# A helical minibinder against the sheet of a BON domain

An exposed tyrosine, with an arginine beside it, marked one end of the binding site on the target, a BON domain-containing protein from Burkholderiales. Binding was never measured, and every structure and outcome here came from computational prediction.

Target sequence: AQAPQVAPANDDAALAARVKSALVADPELKALPMSVATYRGAVQLSGYVDSEAQMQRALAVTRGVPGVQSIGNDLHVRPR

Starting binder: MSEEKKFSKEEIKKLEKFEEEHKKDAKKTYEEGAKESGEDPEKVKEKVEKSAGNFLKEFREELEKELSS

Co-folded model of the target and the binder:
């Protein structure tokens, strides 16, 4: 067995990890420079996407993650 | 009088620590994106400041709504 995991921030850290994992798992989103911040179920996405469609996709993926209570959008469409 | 449950001293300290950590993550993310696009560092600094401010605004609004019910 692995060493026991202690979750100091528990729900917030686990939620951030789930959101990041969901974003990385999406082939449209995984290469985009995005940061996830969480606090008590509030999630903020920050960073760059390449289109408004990717922005909406990132928000939708985040909304589907269990435990997300609200979402703050701070993503920016970068010029290409 | 209204109840003073919106923020405790401990909750405020957690928010301050979280804000500091969030700014570090956001700065790194915006710097990486700006490097790819060649964006001006001053624009990156502005985005970092706005990101931290927007998140705290959203969180505070949620707490105020909960306390105003």
């Amino acid at each position: 067995a692995q060493a026991p995991q202690v979750a100091p921030a528990n729900d917030d850290a686990a939620l951030a990890a789930r959101v990041k994992s969901a974003l990385v798992a999406d082939p449209e989103l995984k290469a985009l420079p995005m940061s996830v911040a969480t606090y008590r179920g509030a999630v903020q996405l920050s960073g760059y996407v390449d289109s408004e469609a990717q922005m909406q996709r990132a928000l939708a993926v985040t909304r589907g993650v269990p435990g997300v209570q609200s979402i703050g959008n701070d993503l920016h469409v970068r010029p290409r | 009088m209204s109840e003073e449950k919106k923020f405790s001293k401990e909750e405020i300290k957690k928010l301050e620590k979280f804000e500091e950590e969030h700014k570090k993550d956001a700065k790194k993310t915006y710097e990486e994106g700006a490097k790819e696009s060649g964006e001006d560092p001053e624009k990156v600094k502005e985005k970092v400041e706005k990101s931290a401010g927007n998140f705290l605004k959203e969180f505070r609004e949620e707490l105020e709504k909960e306390l105003s019910s």

The binder laid two helices across the target's strands. Binder E11, L15, F18, F55 and F59 surrounded that tyrosine, target Y39, while binder Y30, E39 and K47 met target Y48 at the other end. Each step mutated the best binder so far, called the reference.

## The sheet face and target D74

Step 1 made H22F/E58F. H22 had rested on target A37, and E58 had no lasting partner. With these swapped in, the design ended up a stronger predicted binder and became the reference. F22 touched target A37 and S46, while F58 covered target A42, Q44, I71 and G72. Small residues on this face probably left room for flat rings, though neither mutation was tested alone.

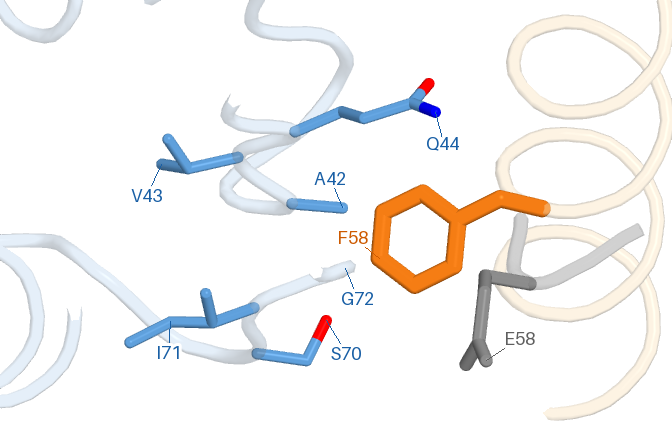
E58F, with the old side chain gray, the new one orange, and target A42, V43, Q44, S70, I71 and G72 blue. Only one of the repeated predictions is pictured each time, with dashes for its possible hydrogen bonds; the text goes by what most predictions agree on, which may be fewer bonds.

Step 2 tried S51A/F59W/E62D. S51 had hydrogen-bonded to target D74, F59 had covered target A37, T38, Y39, A42 and Q44, and E62 had reached target A42 and S70. Next to the reference, the variant was predicted to bind worse. It could not be placed reliably, so contacts offered no explanation.

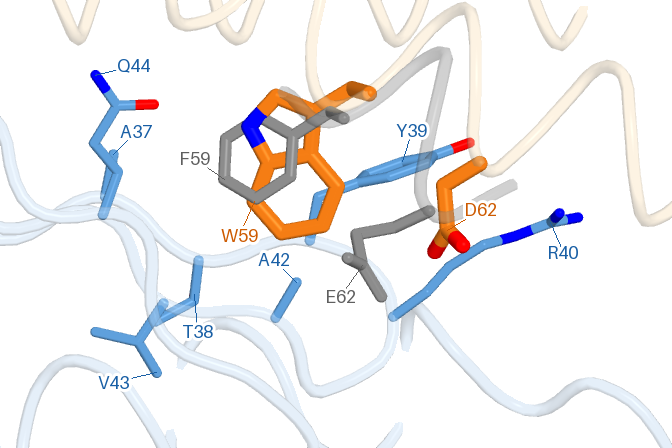
F59W/E62D beside target A37, Y39, R40, A42 and Q44.

In step 3, L15E/S51G replaced a leucine lying against target Y39 and the serine bonded to target D74. If made, these mutations would be expected to compromise binding. No dependable arrangement emerged; a charge in a packing position or a helix-loosening glycine could have been responsible.

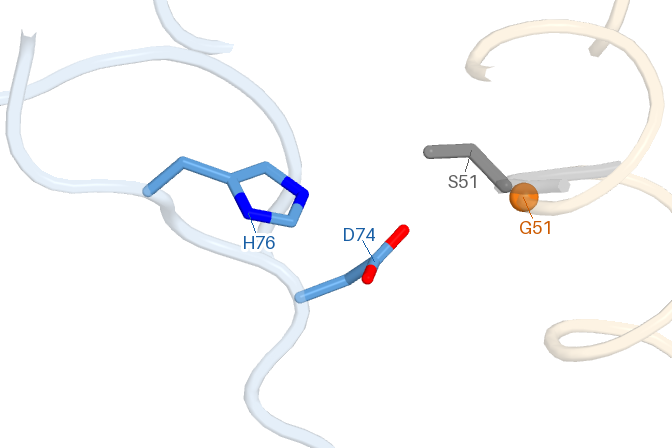
S51G near target D74 and H76.

Step 4, S51N/F59L/E66W, altered that same serine, the ring over target A37 and its neighbours, and a glutamate salt-bridged to target R40. Following these mutations, the modelled complex was less stable. Its geometry was too uncertain to assign a cause.

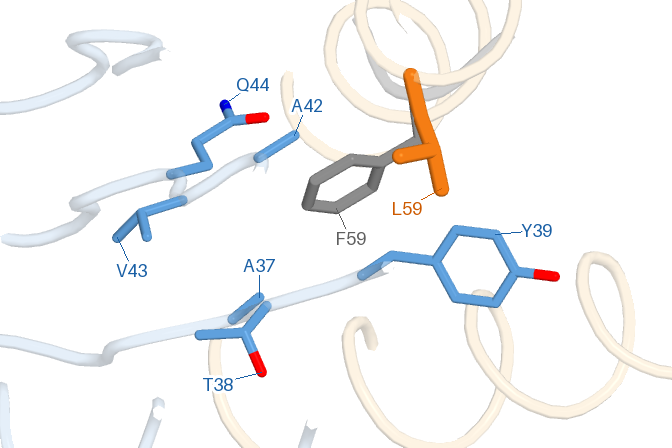
F59L beside target A37, T38, Y39, A42 and Q44.

Step 5 made E39I/S51E, at residues that had hydrogen-bonded to target Y48 and D74, respectively. Introducing the pair sharply decreased predicted affinity and left the binder's position unresolved. Glutamate may have been repelled by target D74. Every replacement of S51 had now accompanied a setback, suggesting that its small hydroxyl suited the spot, although other mutations were always present. The step 1 design remained the reference.

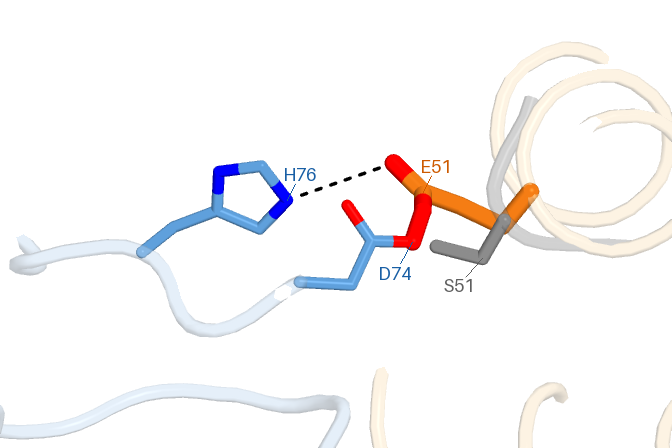
S51E near target D74 and H76.

## Around target Y39 and R40

Step 6 tested A34S/E62Y. A34 had grazed target Y48, and E62 had touched target A42 and hydrogen-bonded to target S70. Relative to the reference, the variant was predicted to bind about the same, and it was not kept. S34 stayed marginal. Y62 lay against target R40, A42 and S70 and bonded to target Q69 and the R40 backbone, but binder E66 lost its salt bridge, perhaps cancelling the gain.

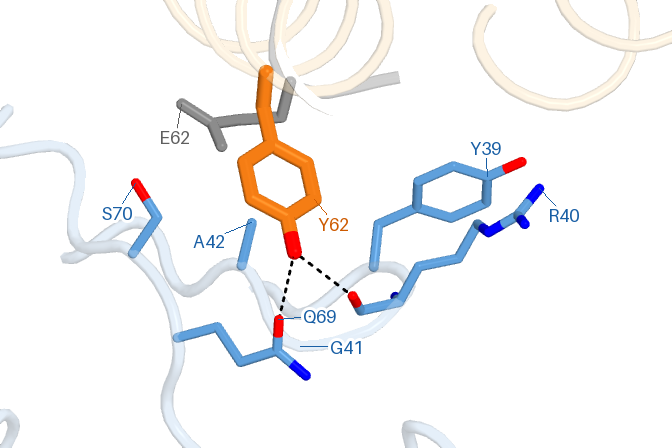
E62Y among target R40, A42, Q69 and S70.

Step 7, F18L/F55A, removed two rings. F18 had contacted target V6, A7, P8 and Y39, whereas F55 by then touched only target A37. The swap produced a stronger predicted binder, which became the reference. L18 kept target Y39 and A55 met target Q44, while binder Y30 lost a bond to the target D74 backbone. These contacts did not explain the gain, though trimming may have eased crowding among the binder's phenylalanines.

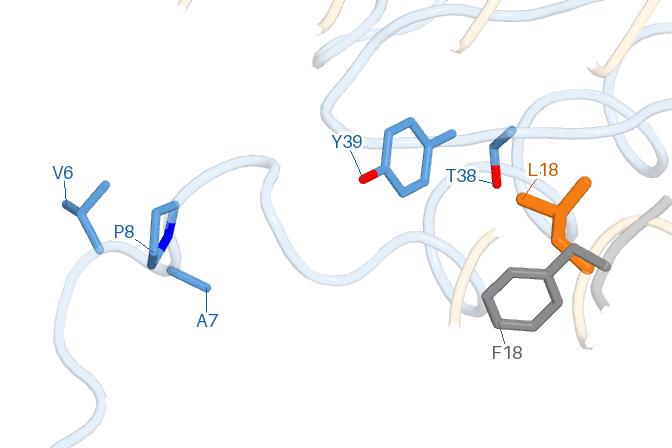
F18L with target V6, A7, P8, T38 and Y39.

Step 8 made F59L/E66L, changing the ring that spanned target A37 to Q44 and the salt-bridge partner of target R40. Compared with the reference, this variant was predicted to bind worse. L59 retained target T38, Y39 and A42 but lost A37 and Q44, and L66 only brushed target R40. Binder F22 and S51 picked up contacts, apparently too little to make up for the reduced coverage or the missing charge pair.

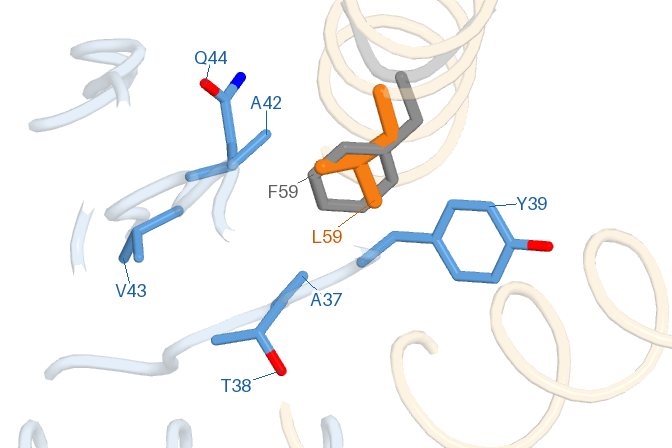
F59L facing target A37, T38, Y39, A42 and Q44.

Step 9 tried N54P/L63I/E66D. N54 had hydrogen-bonded to target D74, while L63 and E66 had both engaged target R40. Making these mutations would be expected to compromise binding severely. No trustworthy complex resulted. Proline was the natural suspect, since it lacks the backbone hydrogen that a helix needs, but its effect was not isolated.

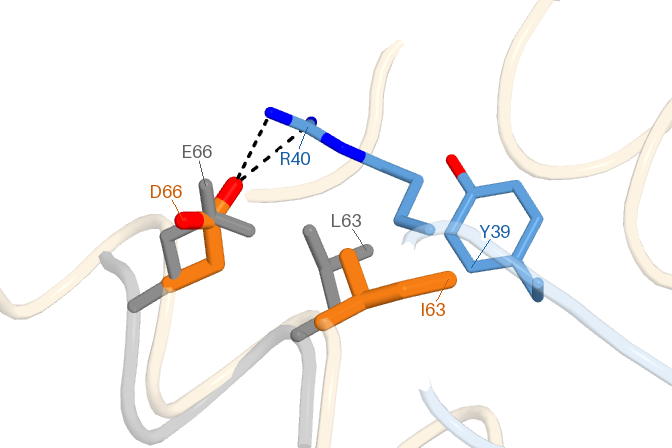
L63I/E66D beside target Y39 and R40.

In step 10, F22W/F59N/E66T replaced the ring on target A37 and S46, the broadly packed F59, and the glutamate paired with target R40. Afterwards, the computed complex was far less stable. W22 touched target A37 and Y39, N59 kept only target Y39, and T66 had no steady partner. A short polar side chain probably covered the patch under position 59 poorly, and new contacts from binder Y30 did not compensate.

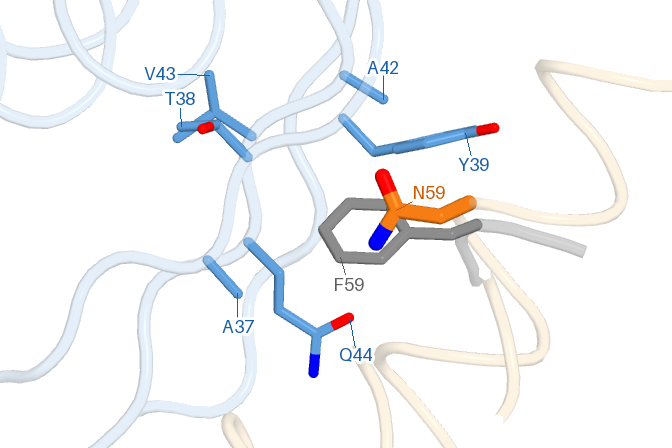
F59N over target A37, T38, Y39, A42 and Q44.

## Target Y48 and the middle strands

Step 11 made Y30N/E32A. Y30 had lain against target G47 and Y48 and bonded to the G47 backbone, while E32 had skimmed target P33. Introducing these mutations lowered the expected affinity. N30 touched and hydrogen-bonded to target Y48 but no longer reached G47, and A32 made no lasting contact. The tyrosine's longer reach may have mattered.

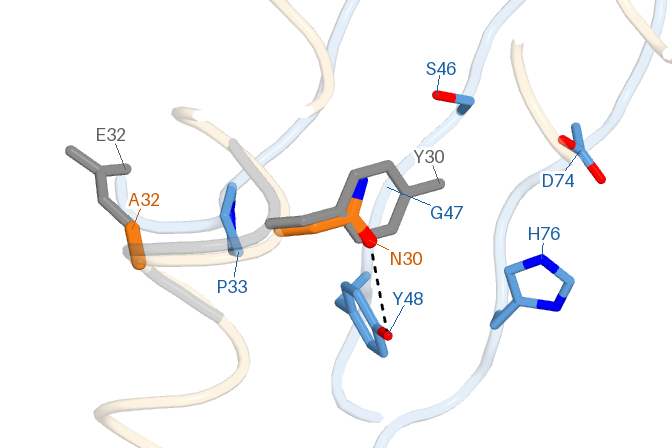
Y30N/E32A with target P33, G47, Y48 and D74.

Step 12 tested N54F/F58Y/L63I. N54 had bonded to target D74, F58 had covered target A42, Q44 and S70 to G72, and L63 had leaned on target R40. Relative to the reference, still the step 7 design, the variant was expected to bind worse. F54 met target Q44 and D74 without a hydrogen bond, Y58 bonded to target S70 but left Q44 and I71, and I63 shifted to target Y39. Binder A55 and F59 also lost target Q44, suggesting a less snug second helix.

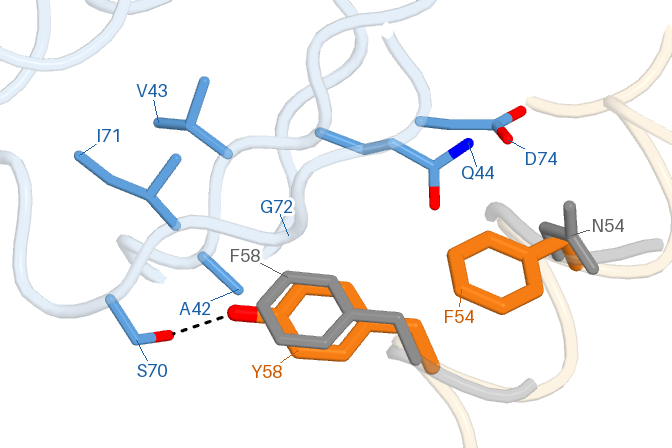
N54F/F58Y against target A42, Q44, S70, G72 and D74.

Step 13 brought in F7P/A26L/A55M. F7 had no regular contact, A26 had barely reached target S35, and A55 had touched target Q44. With these in place, the design came out a stronger predicted binder and became the reference. M55 spanned target A37 and Q44, L26 grazed target S35 and S46, and P7 stayed unengaged. Binder F22 traded target S46 for S35 and V36. Flexible methionine perhaps filled space that alanine left open without phenylalanine's rigid bulk, though the credit could not be divided.

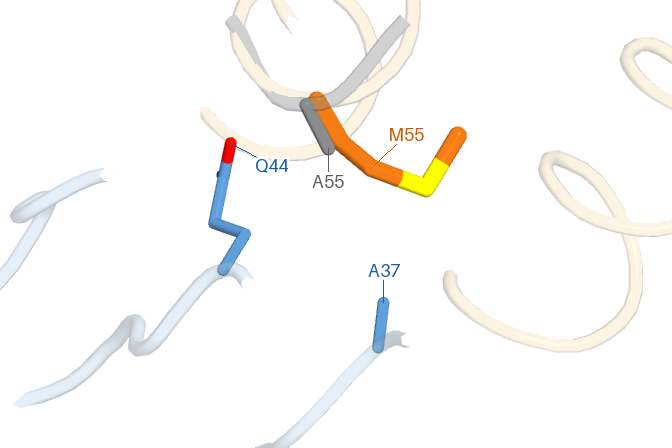
A55M beside target A37 and Q44.

Step 14 made E11A/F22Y/F58Y. E11 had hydrogen-bonded to target Y39, F22 had lain along target S35 to A37, and F58 had covered target A42 and S70 to G72. Next to the reference, the variant was predicted to bind about equally well, and it was set aside. Both tyrosines stayed packed and added hydrogen bonds, Y22 to target S35 and S46 and Y58 to target S70, I71 and G72. A11 scarcely reached target Y39. The new bonds may only have repaid that loss and the cost of stripping water from the hydroxyls.

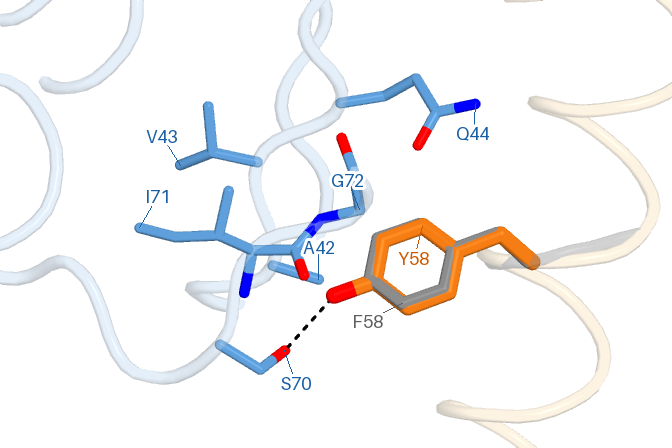
F58Y with target A42, Q44, S70, I71 and G72.

Step 15, L18A/F22W, changed the leucine against target Y39 and the ring along target S35 to A37. Were these mutations made, binding would be expected to suffer. A18 left target Y39 and merely brushed V6, while W22 held only target A37. Both variants containing W22 had fared worse, hinting that the larger ring fitted poorly, though the shortened residue 18 could also have contributed here.

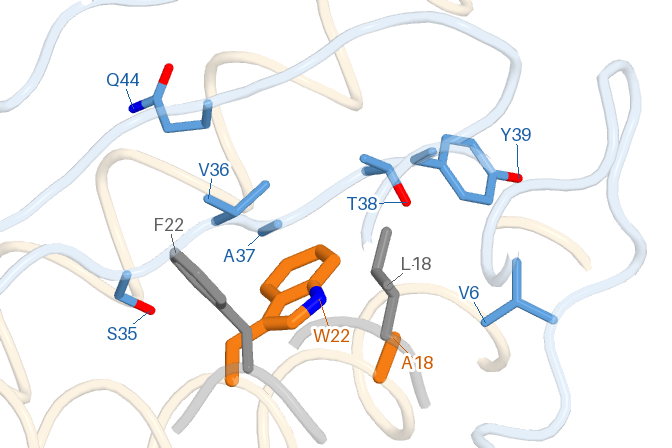
L18A/F22W near target V6, S35, V36, A37 and Y39.

## The rims at target R40 and R78

Step 16 made K14E/S37T/S69Q, all at positions without steady target contacts. Following these mutations, the modelled complex was more stable, and they were carried forward. E14 packed against and hydrogen-bonded to target Y39 and formed a salt bridge with target R40. T37 met target Y48 and R78, while Q69 stayed free. Reversing a positive charge near the arginine plausibly helped, as might threonine's extra methyl group.

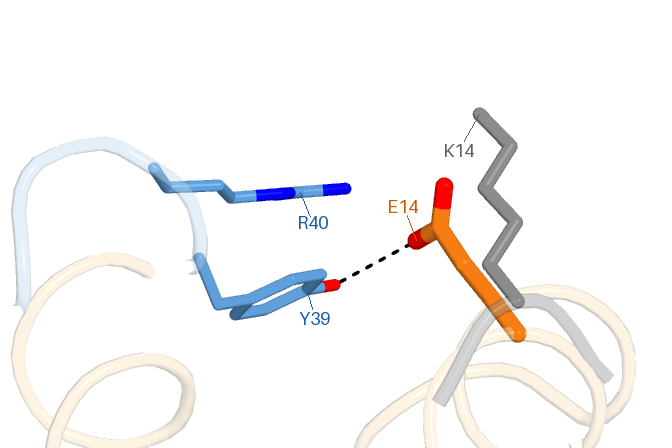
K14E beside target Y39 and R40.

Step 17 tried K43E/E66L. K43 had no consistent partner, and E66 had been salt-bridged to target R40. Introducing the pair increased predicted affinity, and both were kept. L66 lay against target R40, presumably along its hydrocarbon stem, and binder E32 settled on target P33. E43 made no lasting contact, so any contribution was probably indirect. E66L had also appeared in step 8, making F59L the likelier cause of that setback, although the surrounding sequence differed.

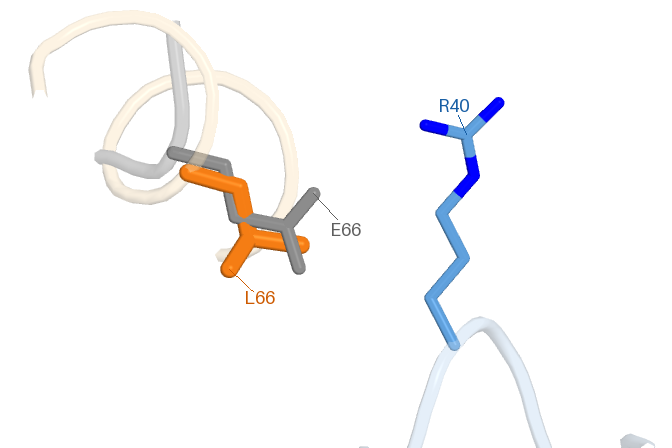
E66L next to target R40.

## The whole interface

The step 17 design was the best overall, with a confidently modelled interface and far better predicted binding than the start. It carried F7P/K14E/F18L/H22F/A26L/S37T/K43E/F55M/E58F/E66L/S69Q.

Final binder: MSEEKKPSKEEIKELEKLEEEFKKDLKKTYEEGAKETGEDPEEVKEKVEKSAGNMLKFFREELEKLLSQ

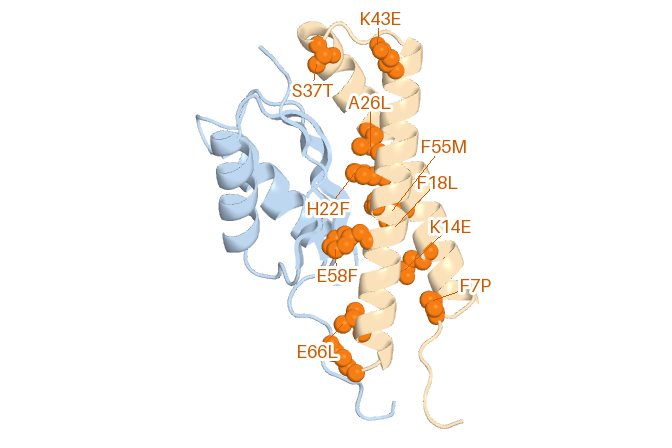
The final complex, with the target pale blue, the binder pale orange, and side chains that differ from the start as orange spheres.

The predictions favored a hydrophobic centre over the target's small sheet residues: phenylalanines at binder positions 22, 58 and 59, with methionine at 55. Around target Y39 and R40, they favored binder leucines at 15, 18, 63 and 66 and glutamates at 11 and 14. The small polar side chains of binder S51 and N54 suited target D74, while binder Y30, T37 and E39 held target Y48.

The predictions disfavored designs that replaced binder S51 or F59, put tryptophan at 22, put proline or phenylalanine at 54, charged position 15, or cut back Y30 or L18. Designs with extra hydrogen bonds from tyrosines at 22, 58 or 62 showed no net gain. Because the mutations always came in groups, each single-position preference remained an inference.